# Editing a minibinder against a bacterial SDR oxidoreductase

The target is a bacterial SDR family NAD(P)-dependent oxidoreductase, possibly just one domain of it.

Target sequence: MNTSSTMNKPLAGKKALVTGGARGIGAAIVKRLAEDGASVAFTYVSAQSKAEELVQEVKSAGGHALAIRADSADAGAVKGAVEEAIQAFGGIDILVNNAGIAGLKPYDQYTLEEFRSNGGG

Starting minibinder: SLSPEERSERLAARLIDRIRRAKAEHPEIDLLVVLVFPRFDSEAERERAAREMRARYGPGVLVPSPPQ

Backbone model:
């Protein structure tokens, strides 16, 4: 019964990407977004085992997570991760930049045009 | 005392609450961009960064305060 989905799953239908999601606050964000009903892709650099454990933890709780290996310091890798998440989810509604990027520049290289053209605009 | 996991969970809960409110109050925003920085030198610097990002990406930018 879906009678309380808005109150229990306030982000149902939303699609999120979290950079640096395999550990620390990033992992907590991934779990919480998924608990609220979002489909969540997250990037990691070297902690593949922790990333896989997180995906399984989210799936066991009834959520949806996708781990993508991408170094946040590499603009090409981050662009690839965005494209992979869009392919998997059909779009991205929430982008959480957690990976400790210098300044605010990684999103300049991915431009909102790429997000808007894939999300329909 | 809070463990690192408990601290991370509390910070994440605050962030998610902000995301939920933003999505509910501004359904016209296509993409919500959230910047999670460990520190800014001052609140003025955080506010400046948020203004710059909103000018570039629209009102759908959140720059939450870092923990102490």
């Amino acid at each position: 019964m879906n009678t309380s989905s808005t109150m229990n799953k306030p982000l149902a239908g939303k699609k999120a990407l979290v950079t640096g999601g395999a550990r620390g606050i990033g992992a907590a964000i991934v779990k919480r977004l998924a608990e609220d009903g979002a489909s969540v892709a997250f990037t990691y650099v070297s902690a593949q085992s922790k990333a896989e454990e997180l995906v399984q933890e989210v799936k066991s709780a009834g959520g949806h997570a996708l781990a993508i290996r991408a170094d946040s310091a590499d603009a090409g890798a981050v662009k690839g991760a965005v494209e992979e998440a869009i392919q998997a989810f059909g779009g991205i509604d929430i982008l959480v930049n957690n990976a400790g990027i210098a300044g605010l520049k990684p999103y300049d290289q991915y431009t909102l045009e790429e997000f808007r053209s894939n999300g329909g605009g | 005392s809070l463990s690192p996991e408990e601290r991370s969970e509390r910070l994440a809960a605050r962030l998610i609450d902000r995301i939920r409110r933003a999505k509910a109050e501004h359904p016209e925003i296509d993409l919500l961009v959230v910047l999670v920085f460990p520190r800014f030198d001052s609140e003025a610097e955080r506010e400046r960064a948020a203004r710059e990002m909103r000018a570039r990406y629209g009102p759908g930018v959140l720059v939450p305060s870092p923990p102490q």

All structures and binding outcomes here are computed predictions, with no experimental measurement behind them.

## Round 1: V36H

V36H ranks worse than the starting design, which remains the parent. The binder's V36 lies in its strand, pairing backbones with target N97 and resting against N98. Histidine keeps the pairing, hydrogen-bonds to N98 and reaches target I25. However, the binder's I19 loses target L11, and its R20 comes near the like-charged target R32. The larger, polar ring may shift the fit at a cost its new contacts cannot repay.

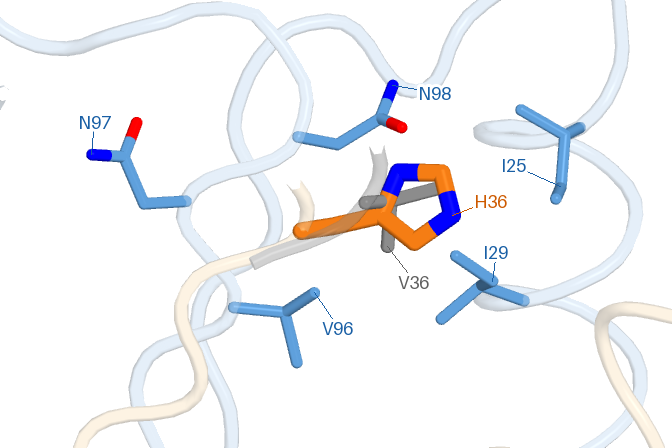
V36H beside target I25, V96, N97 and N98, with the old side chain gray, the new one orange and target residues blue. The close-ups each come from a single predicted structure, whose polar contacts are dashed; the discussion ignores those that don't recur across predictions.

## Round 2: S8A

With S8A, computed binding holds level, and the parent stays. Serine, in the binder's first helix, touches target I25 and hydrogen-bonds to its backbone. Alanine keeps only the packing, so that hydrogen bond appears dispensable.

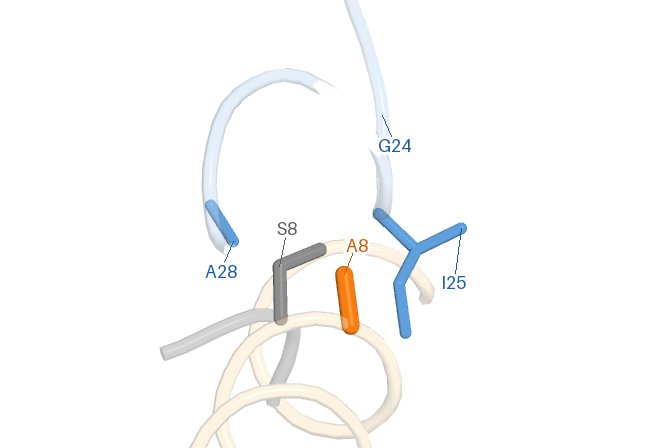
S8A with target G24, I25 and A28.

## Round 3: S8A + I16L + K23L + D30K

S8A + I16L + K23L + D30K improves the modelled interface and becomes the parent. In the binder's first helix, A8 still touches target I25, and L16 lies against target R32 and L33 as isoleucine did. L23 gives up lysine's contact and backbone hydrogen bond with target D93 but keeps I94. Loop position 30 only grazes target I92 and D93, before and after. Elsewhere, the binder's V36 gains target I29 and N97, while its I19 loses packing against target L11 and I94.

Leucine favors helices and suits a nonpolar partner such as I94, and D30K removes a negative charge near target D93. Either could help, but only S8A has been tested alone, without effect.

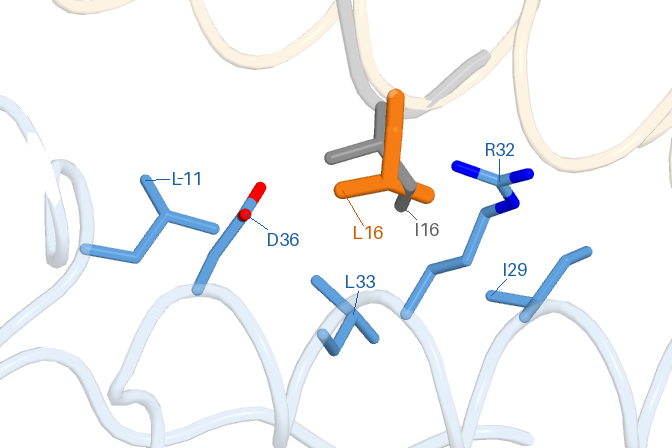
I16L among target L11, I29, R32, L33 and D36.

## Round 4: L16E + I19N

Computed binding drops sharply with L16E + I19N, and the pair is discarded. In the parent's first helix, L16 rests on target R32 and L33, and I19 brushes target I94. The variant has no reliable placement, so its contacts are unknown. Polar groups facing this largely hydrophobic surface are a plausible cause, though the two edits cannot be separated.

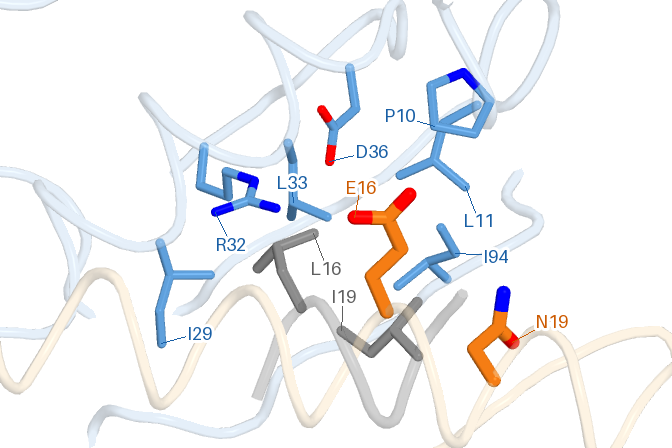
L16E + I19N with target P10, L11, R32, L33, D36 and I94.

## Round 5: L16F

L16F ranks below the parent and is dropped. The ring keeps target R32 and spreads to P10, L11 and D36, but leaves target L33. The binder's R20 also loses its salt bridge to D36. Phenylalanine seems too bulky to sit where leucine does, and may crowd out the neighboring charge pair.

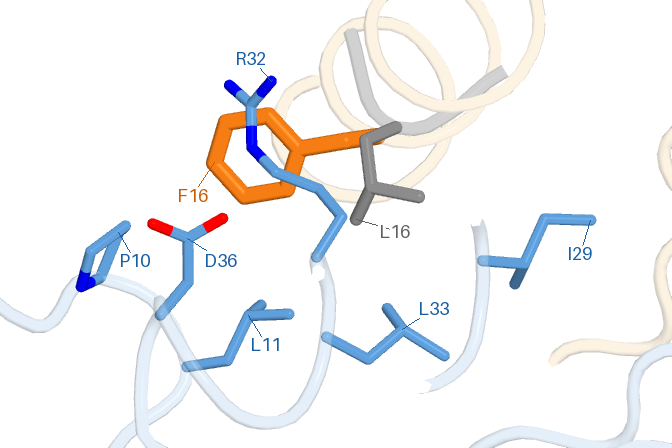
L16F near target P10, L11, R32, L33 and D36.

## Round 6: L23P

Under L23P the modelled interface deteriorates badly, so leucine stays. Position 23 switches from target I94 to K14. The binder's I19 and Y57 pick up target L11 and Y107, respectively, while its A13 loses target R32 and its V36 loses I29. Proline lacks the backbone hydrogen that a helix needs, and the scattered changes suggest a distorted first helix.

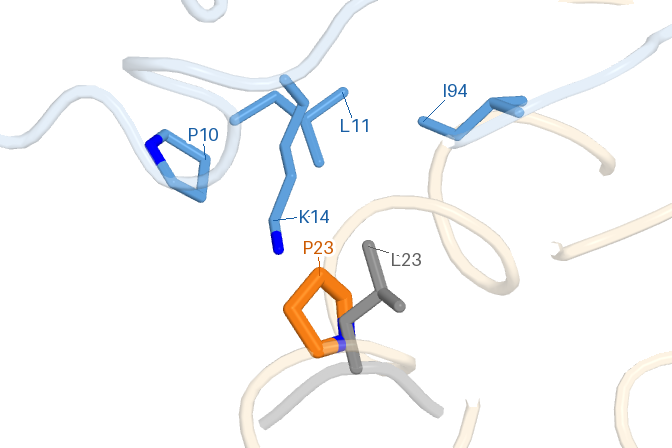
L23P with target P10, L11, K14 and I94.

## Round 7: K30Q

K30Q leaves the ranking essentially unchanged and is not carried forward. The binder's lysine only skims target I92 and D93, whereas glutamine lies against target R116 and hydrogen-bonds to it. Binder Y57 meanwhile loses target L112. The new bond may be offset by that loss, or may be worth little at the interface's edge.

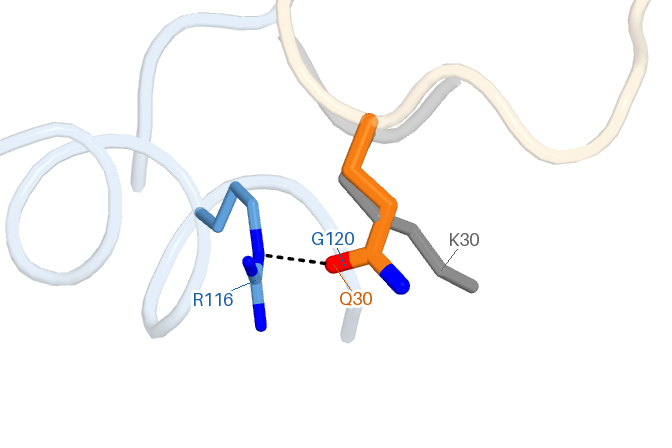
K30Q beside target R116 and G120.

## Round 8: K30G

Computed binding also stays flat with K30G, and the parent is retained. Glycine remains in marginal contact with target I92 and D93, and binder V36 loses its packing on target N97. Since lysine, glutamine and glycine fare alike, this loop side chain probably contributes little.

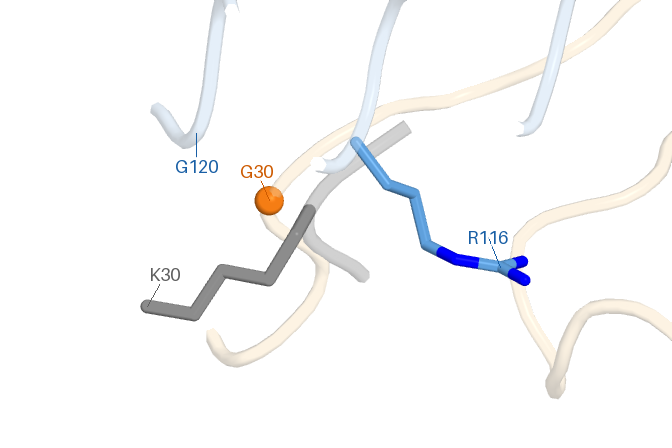
K30G beside target R116 and G120.

## Round 9: E9F + I19R + L35F + G58Q

E9F + I19R + L35F + G58Q ranks far below the parent and is set aside. In the parent, helix residue E9 grazes target A28, K31 and R32, and I19 grazes I94. Strand residue L35 sits against target N97 and L104, while loop residue G58 has no stable partner. The variant cannot be placed with confidence. A charge near I94, a crowded strand or the loss of a flexible glycine could each be responsible.

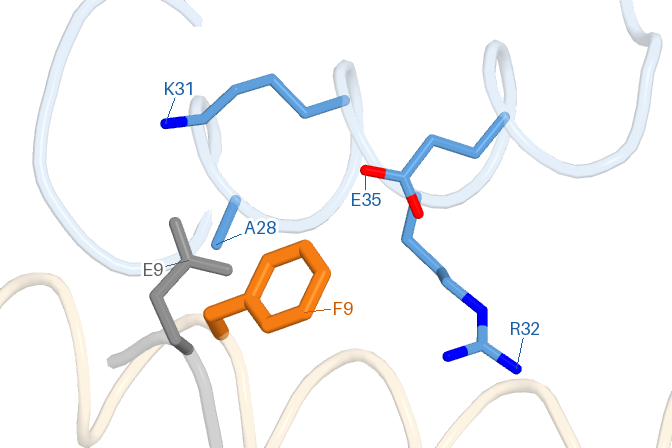
E9F with target A28, K31, R32 and E35.

## Round 10: A8Q + L11T + R20N + L31V

The modelled interface deteriorates with A8Q + L11T + R20N + L31V, leaving the parent in place. On the binder's first helix, Q8 and T11 both keep target I25, and Q8 adds G24. N20 keeps target P10 and adds target L11, but trades the D36 salt bridge for a hydrogen bond. Binder A13 loses target R32.

In the binder's loop, L31 nestles among target I92, D93, I94, L112 and F115, whereas the shorter valine reaches only F115. An underfilled pocket and a lost charge pair are both likely costs, though neither is isolated.

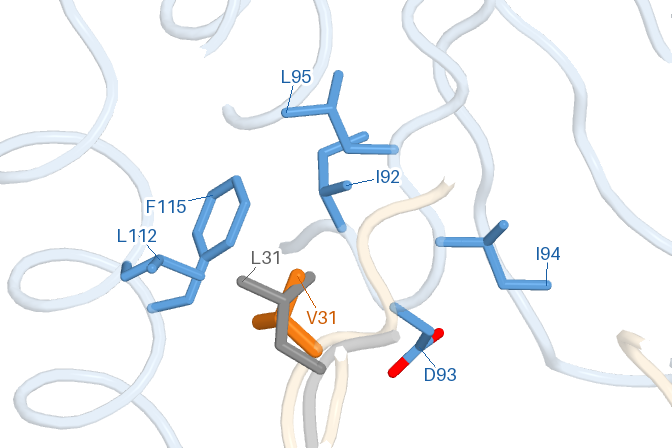
L31V among target I92, D93, I94, L95, L112 and F115.

## Round 11: E9R + A13I + L23I + L31W

E9R + A13I + L23I + L31W sends computed binding down and is not kept. The binder's helix contacts change little: R9 only brushes target A28, I13 keeps R32, and I23 keeps I94. W31, however, touches target D93 and L95 and abandons I92, I94, L112 and F115. Binder Y57 also loses L112. Together with the valine variant, this suggests a pocket sized for leucine, although other edits accompany both substitutions.

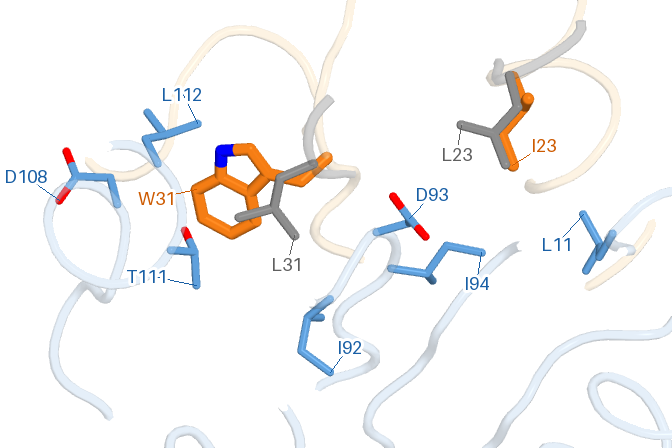
L31W + L23I with target I92, D93, I94, D108 and L112.

## Round 12: K30L + L31A + R39I + Y57P

K30L + L31A + R39I + Y57P ranks much worse and is rejected, with no dependable bound arrangement. The parent's loop residues K30 and R39 make only glancing contacts, the former with target I92 and D93, the latter with I101. Its L31 fills the pocket by target F115, and Y57, in the second helix, touches target L112 and hydrogen-bonds to the D108 backbone. Alanine would leave the pocket mostly empty, and proline would remove the tyrosine contacts and could disturb the helix. These are the likelier causes, by inference only.

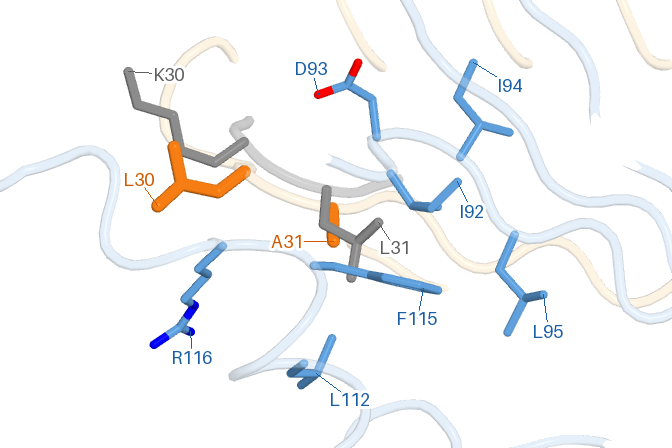
L31A + K30L near target I92, D93, I94, L112, F115 and R116.

## Round 13: E9L + L15G + R20V + K30W

For E9L + L15G + R20V + K30W, computed binding falls steeply, and the parent stands. No trustworthy placement emerges. The parent's E9 and K30 are peripheral, but its L15 covers target I29, and its R20 touches P10 and pairs with D36. Glycine removes a hydrophobic side chain and tends to loosen a helix, while valine cannot form a salt bridge. The damage may come from either or both.

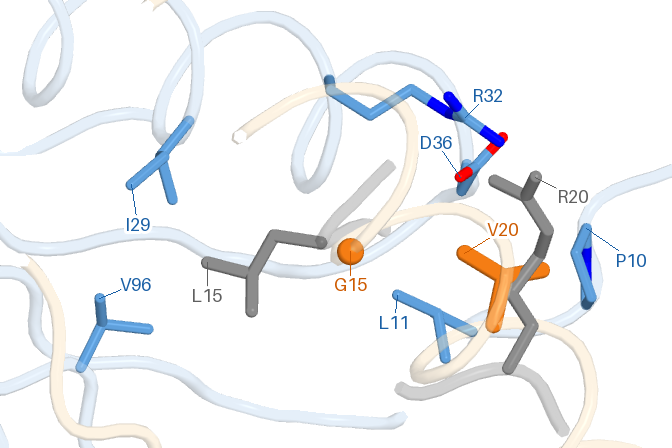
R20V + L15G with target P10, L11, I29, R32, D36 and V96.

## Round 14: V33L + A49L

V33L + A49L ranks better and takes over as the parent. In the binder's strand, V33 hardly reaches target L95, whereas leucine packs against both L95 and L112. In the second helix, A49 has no steady partner, and leucine just brushes target L104. Binder V36 loses packing on target I29 and N97, and F37 loses I25. Longer nonpolar side chains plausibly fill space against the target's leucines. The contacts point toward position 33, but neither edit is tested alone.

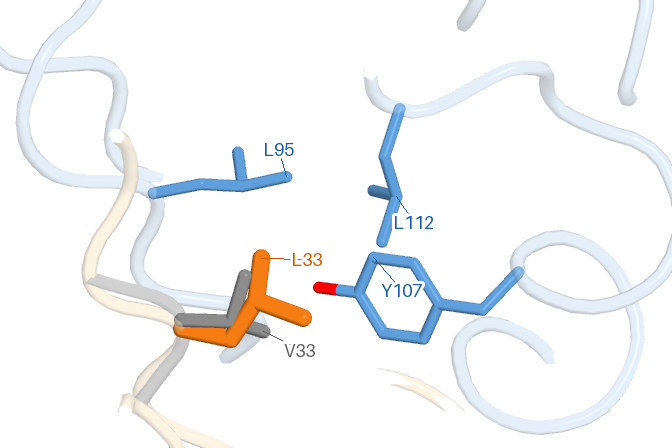
V33L with target L95, Y107 and L112.

## Round 15: L32V + L49F

L32V + L49F lowers computed binding, so both leucines stay. The binder's V32 preserves the strand's backbone hydrogen bonds to target D93 and L95 and adds packing on I94, as does binder I19. F49 grazes target L104, much as leucine does. These contacts do not explain the decline.

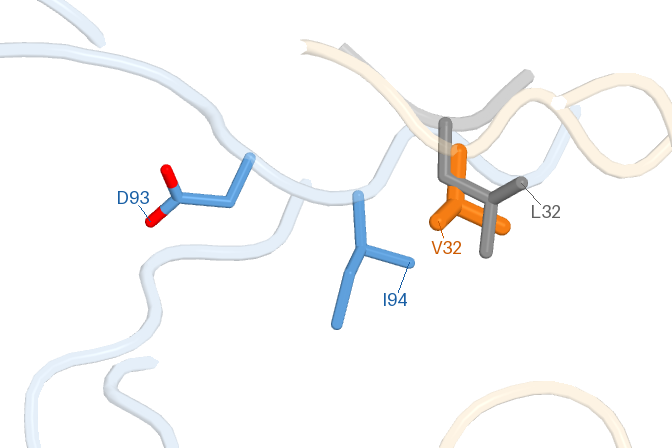
L32V beside target D93 and I94.

## Round 16: L11F

With L11F the modelled interface improves, and the edit is kept. Position 11 of the binder's first helix lies against target I25 both before and after. No new partner appears, but the broader aromatic ring may cover this nonpolar side chain more fully.

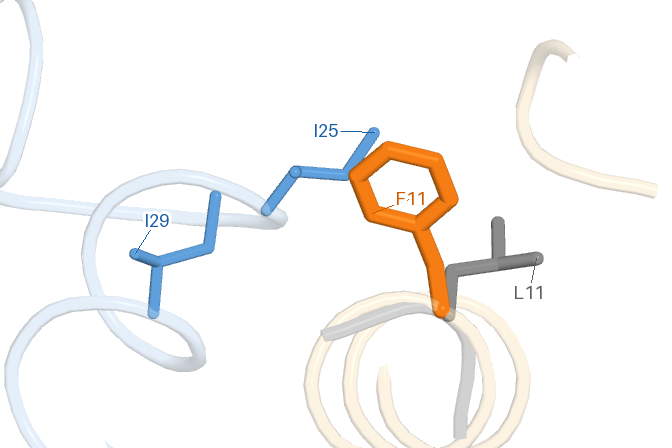
L11F with target I25 and I29.

## The final design

The best design carries S8A + L11F + I16L + K23L + D30K + V33L + A49L. It ranks far better than the start, and its interface is predicted with confidence.

Final sequence: SLSPEERAERFAARLLDRIRRALAEHPEIKLLLVLVFPRFDSEAERERLAREMRARYGPGVLVPSPPQ

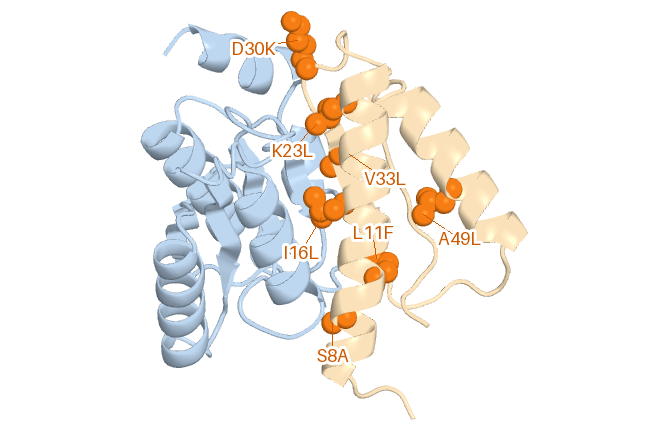
The final complex, with the target pale blue, the binder pale orange and side chains that differ from the start as orange spheres.

## What this target wants from a binder

The predictions favor a binder strand whose positions 32, 34 and 36 pair backbones with target D93, L95 and N97. Its side chains are nonpolar: leucines at 33 and 35 meet target L95 and L104, and valine does better than histidine at 36. Just before the strand, leucine at 31 appears to fit the pocket formed by target I92, D93, I94, L112 and F115.

They also favor a hydrophobic face on the first helix, with phenylalanine at 11 against target I25, alanine at 12 and leucine at 15 against I29, leucine at 16 against target L33, and leucine at 23 against I94. Polar contacts border this core in the final model. Binder E9, R20 and R56 form salt bridges with target R32, D36 and D108, respectively, and Y57 hydrogen-bonds to D108 while resting on L104. Position 8 accepts serine or alanine, and position 30 accepts lysine, glutamine or glycine.

The predictions argue against proline at 23 and phenylalanine at 16. Less directly, since the evidence comes from combined edits, they disfavor polar residues at 16 and 19, glycine at 15, proline at 57, losing R20 and resizing L31. An added hydrogen bond or contact does not by itself make a design rank better.